The target was the HTH-type transcriptional regulator CymR from a Bacillota bacterium.

Target sequence: MKFSTRSEYGLRAMVVLAGIEDATPVSLRQIASLEQISEQYLEQIFMDLKKAELVQSIRGAYGGYLLARDASEISIRQILEVLEGPIFHCECLGKDGEQPSCSFKEEPCIVQVVWRRLQDGMDHILEGMNLRDLQQGKYL

Starting nanobody binder, numbered sequentially along the chain: EVKLVESGGGLVQPGGSLRLSCAASGSLFSFFNMGWYRQTPGKQRDLVADITSKGTTNYGDSVKGRFTISRDNTKNTVYLQMNSLKPEDTAVYYCYGAFLRLYEYWGQGTQVTVSS

Folding the sequences together gives this model.
């Protein structure tokens, strides 16, 4: 299983925000410079993080972004859920050849249970991790 | 883009002094941990000195009492004052910056040669 480049850069950006101890807003230009990626790419990431209320924007010439709450109150699961979206899908047939098998499968689905268990396990691990501890290197 | 540019290297007699400077471009310098490493041909880079974002310093054993690291956050610059230089201090000196154990940056290095 691979996490996207979007999730890698988004998680890195959240760690940057957690590491700014004096509550100074950080601009996307500053983060883009550190990560050596386009500011426009980060704008897309931060739009979703803001919509999920993980970051807040500060307007003005000295504006930028801050975490929306203390880094210890932000789980890694919350961050990755925003950045990856649904990790697992029902892999029934596609919409253009839509099969009633997804809608008419018996419960529980024998094959689907594998993905559900994997998802639950990952959620458990990631919910036990928070942004402050990650930023401080606790999980190394 | 974060860049680190060293200056102040050169040739000096044993017992002499040099001051190395490292100018950092880019943002968030005041949050970086900065340092100096040195390397002789065929060997790994060795820590000379580092200074945290809060000003706490650390020195390699072979340079304690002779070298002083300092930083000026208003000029985005780190300094290494090297006194009582010895021939074994001859090396390429690299400026190093790190942020959050996530971003690492190195300068291109400046040669210091201590010789008669």

All structures and effects on binding reported here were computed, not measured.

## Design 1: Y103H

Y103H was classified as neutral for predicted affinity, so the starting nanobody remained the template, the best design so far. In the binder's CDR3 loop, Tyr103 had rested against target Val16, Leu34 and Glu35. The smaller histidine reached only Glu35 but hydrogen-bonded to it, which may have offset the lost nonpolar contact.

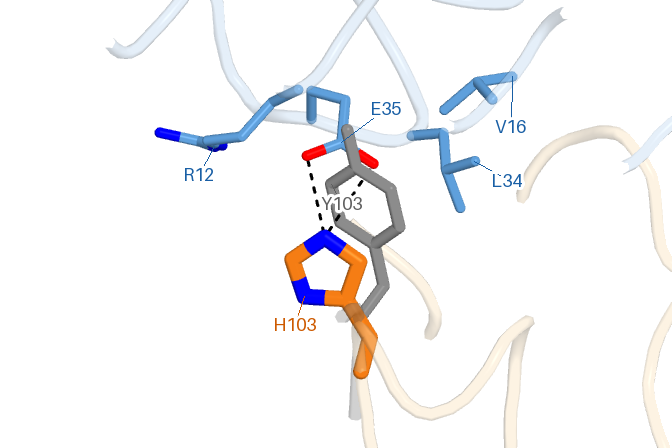
Y103H with target Arg12, Val16, Leu34 and Glu35, showing the old side chain in gray, the new one in orange and target residues in blue. Dashes in these pictures mark polar contacts in a single prediction; the text goes by what most predictions agree on, which may be fewer bonds.

## Design 2: L28D+F99L

With L28D+F99L, predicted binding suffered greatly, and the pair was dropped. Binder Leu28 in CDR1 had touched target Leu34, and Phe99 in CDR3 had touched Ile20 and Leu34. The variant could not be placed reliably. A charge beside nonpolar Leu34 may have been costly, but the changes were not separated.

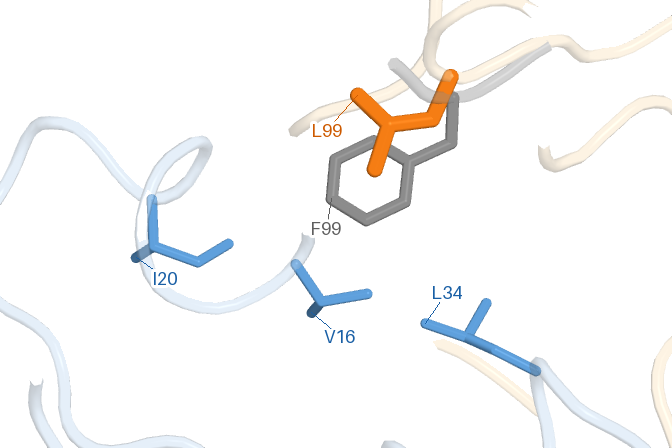
F99L, overlaid on the template's pose, with target Val16, Ile20 and Leu34.

## Design 3: L28N+F31Y

As a variant of the template, L28N+F31Y was predicted to be a far weaker binder and was discarded. Both changes added polarity to CDR1, where Leu28 had met target Leu34 and Phe31 had met target Ile20 and Asp22. No dependable complex emerged, so a loss of hydrophobic packing was only a possible cause.

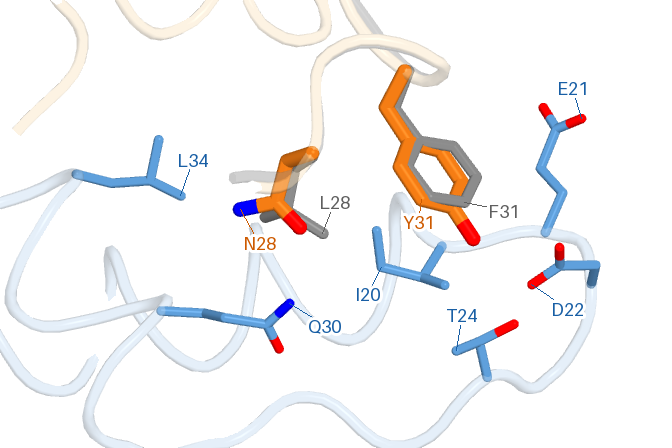
L28N+F31Y, overlaid on the template's pose, with target Ile20, Asp22, Gln30 and Leu34.

## Design 4: S27H

Introduced into the template, S27H loosened predicted binding and was not kept. Binder Ser27 in CDR1 had lain against Gln30 on a target helix. The histidine's position was uncertain, but its ring may have been too bulky for a site that accommodated serine.

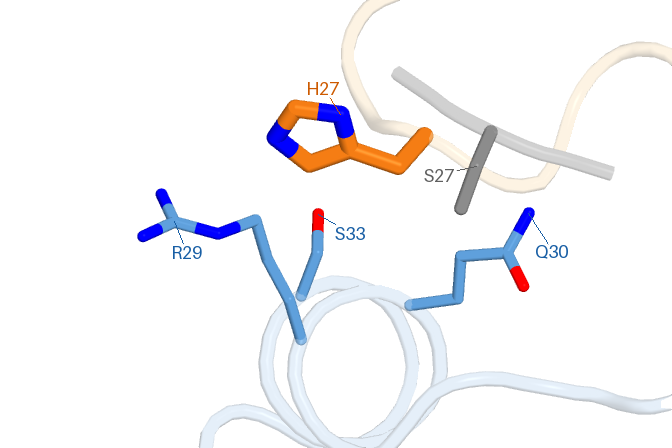
S27H with target Arg29, Gln30 and Ser33.

## Design 5: L102I

The prediction classed L102I as affinity-neutral, and the template kept its leucine. At this CDR3 position, isoleucine touched target Arg12 and Val15 as leucine had, consistent with their similar size and hydrophobicity. Elsewhere, binder Phe31 lost contact with target Asp22, and binder Leu100 with target Gly19, at no evident cost.

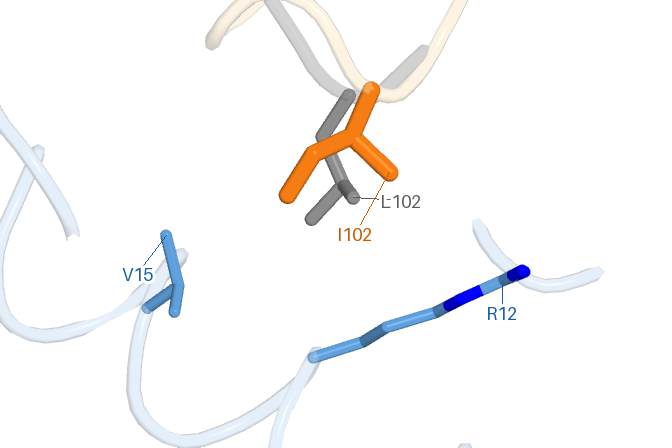
L102I with target Arg12 and Val15.

## Design 6: R101N+L102E

For R101N+L102E, computed binding declined, and the template stood. In CDR3, Arg101 had only grazed target Gln136, Gly137 and Leu140, while Leu102 had leaned on Arg12 and Val15. Glutamate may have suited the nonpolar Val15 poorly despite the nearby arginine, although the new geometry was unreliable and neither change was tested alone.

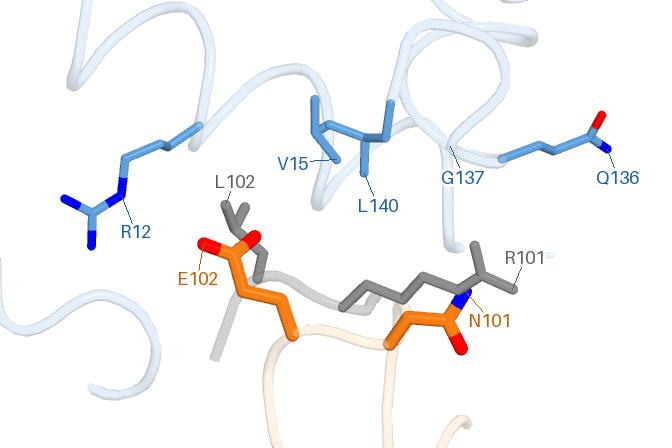
R101N+L102E with target Arg12, Val15, Gln136, Gly137 and Leu140.

## Design 7: F31N

The F31N variant was predicted to bind about as well as the template and was not adopted. Binder Phe31 had contacted target Ile20 and Asp22, whereas asparagine merely brushed Ile20. The aromatic ring therefore appeared dispensable against this target loop.

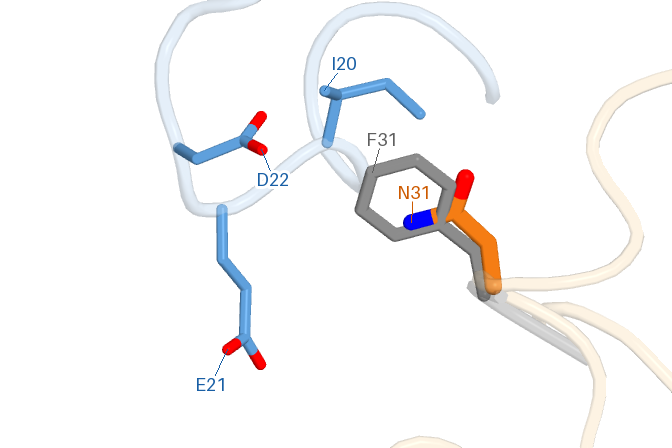
F31N with target Ile20, Glu21 and Asp22.

## Design 8: K54I

Built into the template, K54I weakened modelled binding and was set aside. Binder Lys54 in CDR2 had formed a salt bridge with target Glu21. Uncharged isoleucine could not supply that pairing, a plausible source of the loss, though its own contacts remained uncertain.

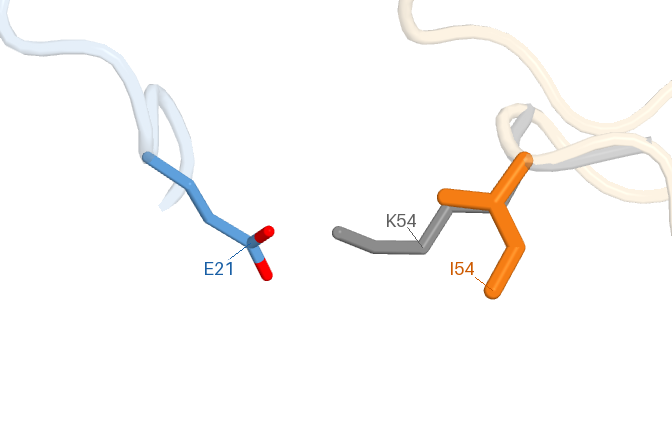
K54I, overlaid on the template's pose, with target Glu21.

## Design 9: F31L

F31L was predicted to be affinity-reducing and was rejected. Leucine replaced the binder ring that had lain against target Ile20 and Asp22, and no trustworthy placement resulted. Because asparagine had been tolerated here, loss of the ring's contacts did not explain the result.

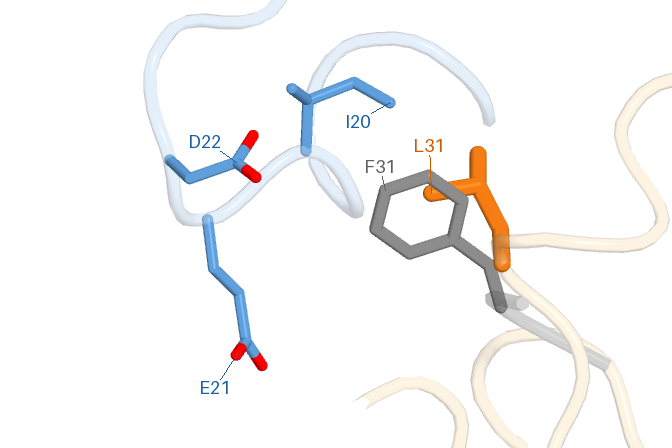
F31L with target Ile20, Glu21 and Asp22.

## Design 10: K54R

In the case of K54R, predicted binding suffered, and lysine stayed. Arginine retained the positive charge with which binder Lys54 had paired with target Glu21, yet the complex could not be modelled with confidence. Taken with K54I, this suggested that lysine's shape or flexibility mattered and that charge alone was insufficient.

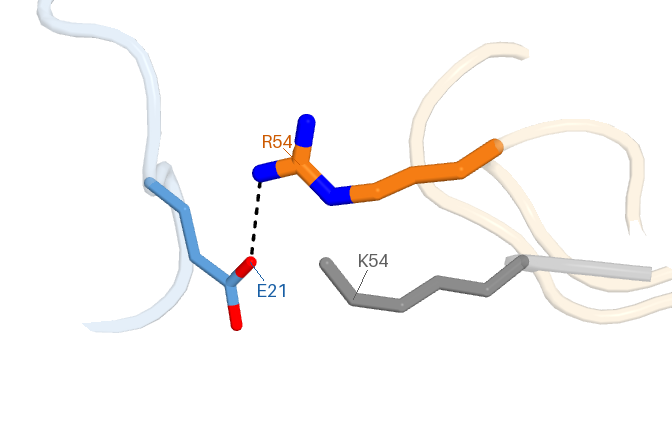
K54R with target Glu21.

## Design 11: S27G+L100F

Relative to the template, S27G+L100F was a weaker predicted binder and was not carried forward. Binder Ser27 had touched target Gln30, and Leu100 in CDR3 had sat against Val15, Val16 and Gly19 on a target helix. Glycine may have loosened CDR1, or phenylalanine may have crowded the helix; the uncertain structure could not distinguish these possibilities.

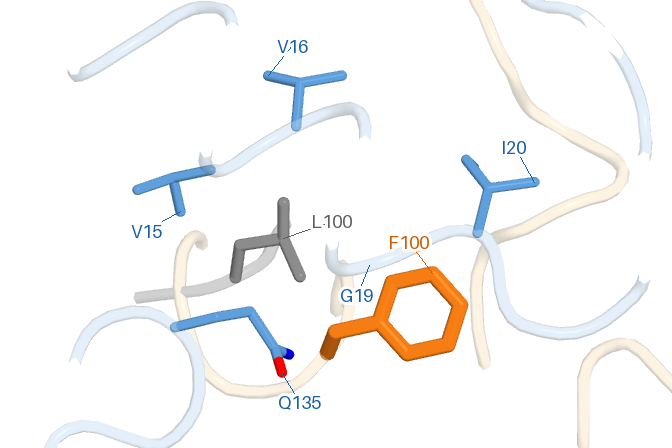
L100F with target Val15, Val16, Gly19, Ile20 and Gln135.

## Design 12: L100T

Engineered into the template, L100T tightened predicted binding, and this design became the new template. Binder residue 100 exchanged its contacts with target Val15, Val16 and Gly19 for contact with Gln135. Framework Glu1 now made backbone-to-backbone hydrogen bonds with target Ser33 and Leu34 and touched Gln36, while binder Phe31 and Phe32 lost target Asp22 and Leu34, respectively. The smaller, polar threonine may have let the nanobody settle differently, so the benefit need not have been local.

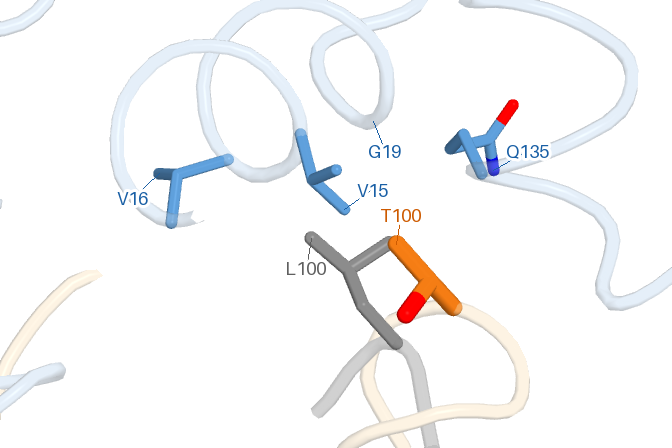
L100T with target Val15, Val16, Gly19 and Gln135.

## Design 13: S27N

S27N was classified as lowering predicted affinity and was dropped. In the new template, binder Ser27 lay against target Gln30 and hydrogen-bonded to its backbone. Asparagine could not be positioned reliably. Although also polar, it may have been too long for that close approach, in line with the histidine result.

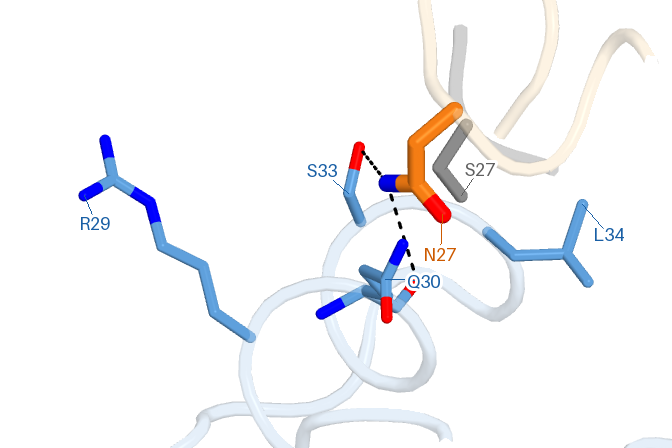
S27N with target Arg29, Gln30, Ser33 and Leu34.

## Design 14: Y103H

With Y103H on the Thr100 template, predicted binding improved, and the change was carried forward. Binder Tyr103 had touched and hydrogen-bonded to target Glu35; histidine preserved both interactions and added contact with Leu34. The same change had been neutral in the starting nanobody, suggesting that the compact ring's value depended on the arrangement that followed L100T.

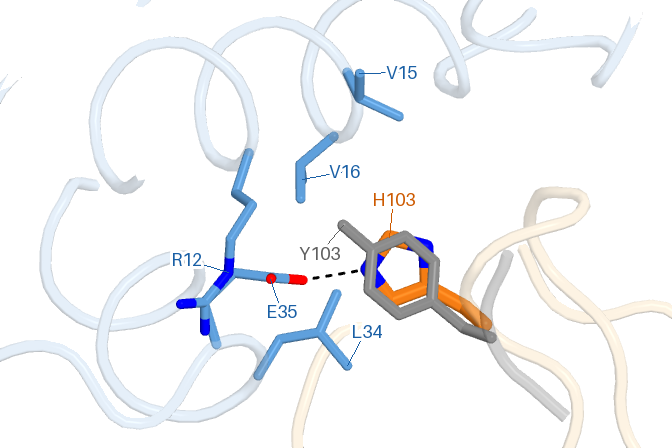
Y103H with target Arg12, Val15, Val16, Leu34 and Glu35.

## Design 15: F99L+L102F

As a variant of the template, F99L+L102F was a stronger predicted binder and replaced it. Binder Phe99 had pressed against target Val16, Gly19, Ile20 and Leu34, whereas leucine only skimmed these and Gln135. Binder Leu102 had touched target Leu140, and phenylalanine reached Leu134 as well. Between them, Arg101 gained a backbone-to-backbone hydrogen bond with target Gln135. Moving aromatic bulk along CDR3 may have improved its fit near the target's C-terminus, but neither change could be credited alone.

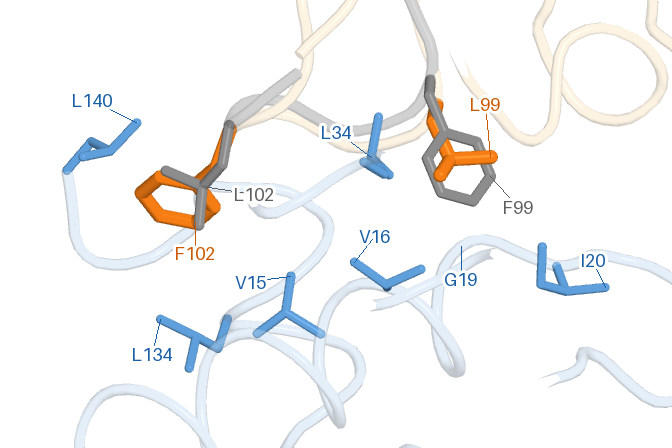
F99L+L102F with target Val16, Gly19, Ile20, Leu34, Leu134 and Leu140.

## Design 16: H103W

Placed in the template, H103W sharply loosened predicted binding and was rejected. Tryptophan kept the histidine's contacts with target Leu34 and Glu35, including the hydrogen bond, and added Arg12, Val15 and Val16. However, binder Thr100 lost contact with target Val15, and binder Arg101 lost its backbone bond to Gln135 and its contact with Gln136. The large indole probably gained its contacts by displacing the neighbouring part of CDR3.

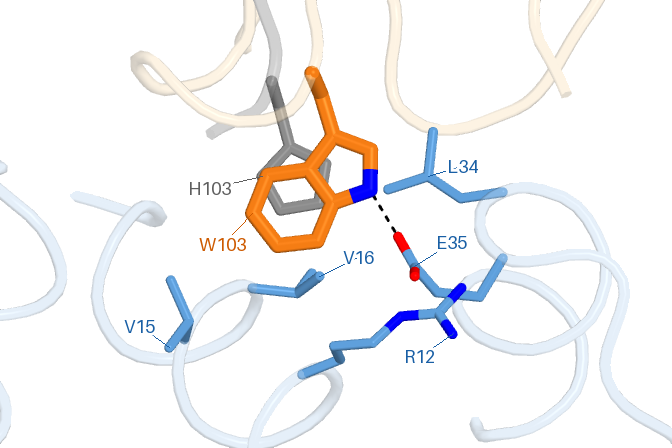
H103W with target Arg12, Val15, Val16, Leu34 and Glu35.

## Design 17: R101K

R101K was computed to be affinity-neutral, and the template kept arginine. Lysine reproduced binder Arg101's backbone hydrogen bond with target Gln135 and its contacts with Gln136, Gly137 and Leu140. Either long, basic side chain apparently served, as might be expected when the hydrogen bond came from the main chain.

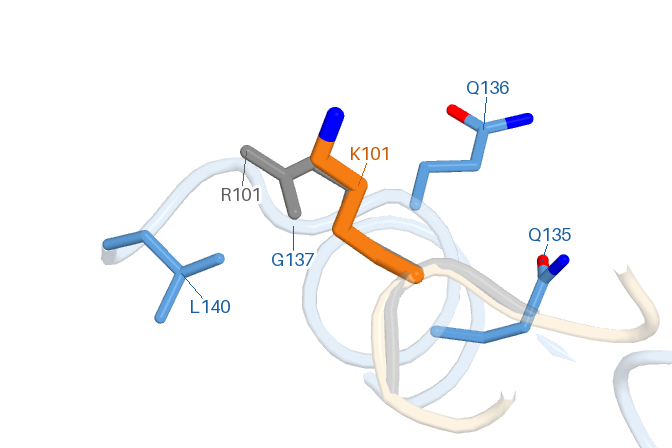
R101K with target Gln135, Gln136, Gly137 and Leu140.

## Design 18: L28Y+F102Y

With L28Y+F102Y, predicted binding worsened, and the pair was not kept. Binder Leu28 had contacted target Val26, Gln30 and Leu34, whereas tyrosine met Ser33 and Leu34. Binder Tyr102 retained target Leu134 and Leu140, added Val15 and Gln135, and hydrogen-bonded to the Leu134 backbone. Binder Ser27 and Phe31 also gained contacts, but Glu1 lost its backbone bonds to target Ser33 and Leu34 and its contact with Gln36. The losses may have outweighed the gains, though neither tyrosine was tested separately.

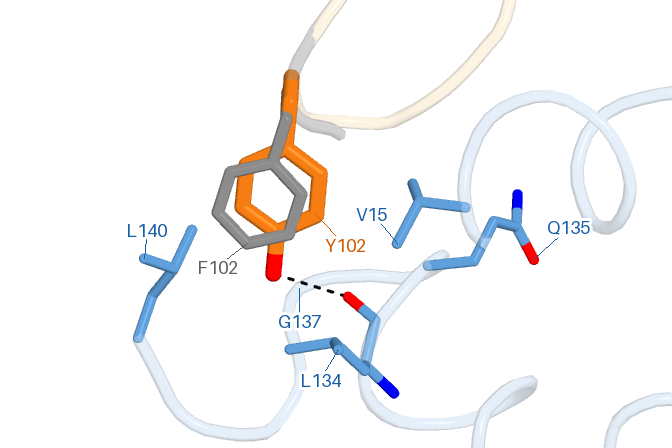
F102Y with target Val15, Leu134, Gln135, Gly137 and Leu140.

## The resulting nanobody

Design 15 was the best overall. It carried F99L+L100T+L102F+Y103H, had a confidently modelled interface and was predicted to bind far better than the starting nanobody.

Final sequence: EVKLVESGGGLVQPGGSLRLSCAASGSLFSFFNMGWYRQTPGKQRDLVADITSKGTTNYGDSVKGRFTISRDNTKNTVYLQMNSLKPEDTAVYYCYGALTRFHEYWGQGTQVTVSS

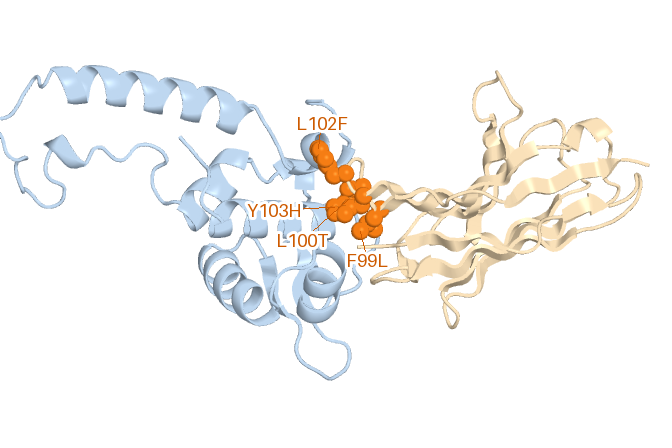
The whole final complex, with the target in pale blue, the binder in pale orange and side chains that differ from the start as orange spheres.

## What the predictions favored

The predictions favored a CDR3 that linked target Leu34 and Glu35 with the stretch from Leu134 to Leu140. This loop held a small threonine at 100 against target Val15 and Gln135, arginine or lysine at 101 with its backbone bonded to Gln135, and a compact histidine at 103 bonded to Glu35. Phenylalanine at 102, against target Leu134 and Leu140, was favored jointly with leucine at 99.

Outside CDR3, the preferred binder kept Glu1's backbone paired with target Ser33 and Leu34, a small hydrogen-bonding serine at 27 beside Gln30, and a nonpolar leucine at 28 against Val26 and Leu34. Binder Phe31 touched target Ile20 and Thr24. In the starting nanobody, position 31 accepted asparagine but not leucine, and lysine was preferred at 54, although it was not among the final contacts.

The predictions disfavored larger residues at 27, tryptophan at 103, and every paired change that replaced Leu28, put phenylalanine at 100 or put glutamate at 102. Extra contacts from bulkier side chains did not pay when backbone hydrogen bonds to the target were lost elsewhere.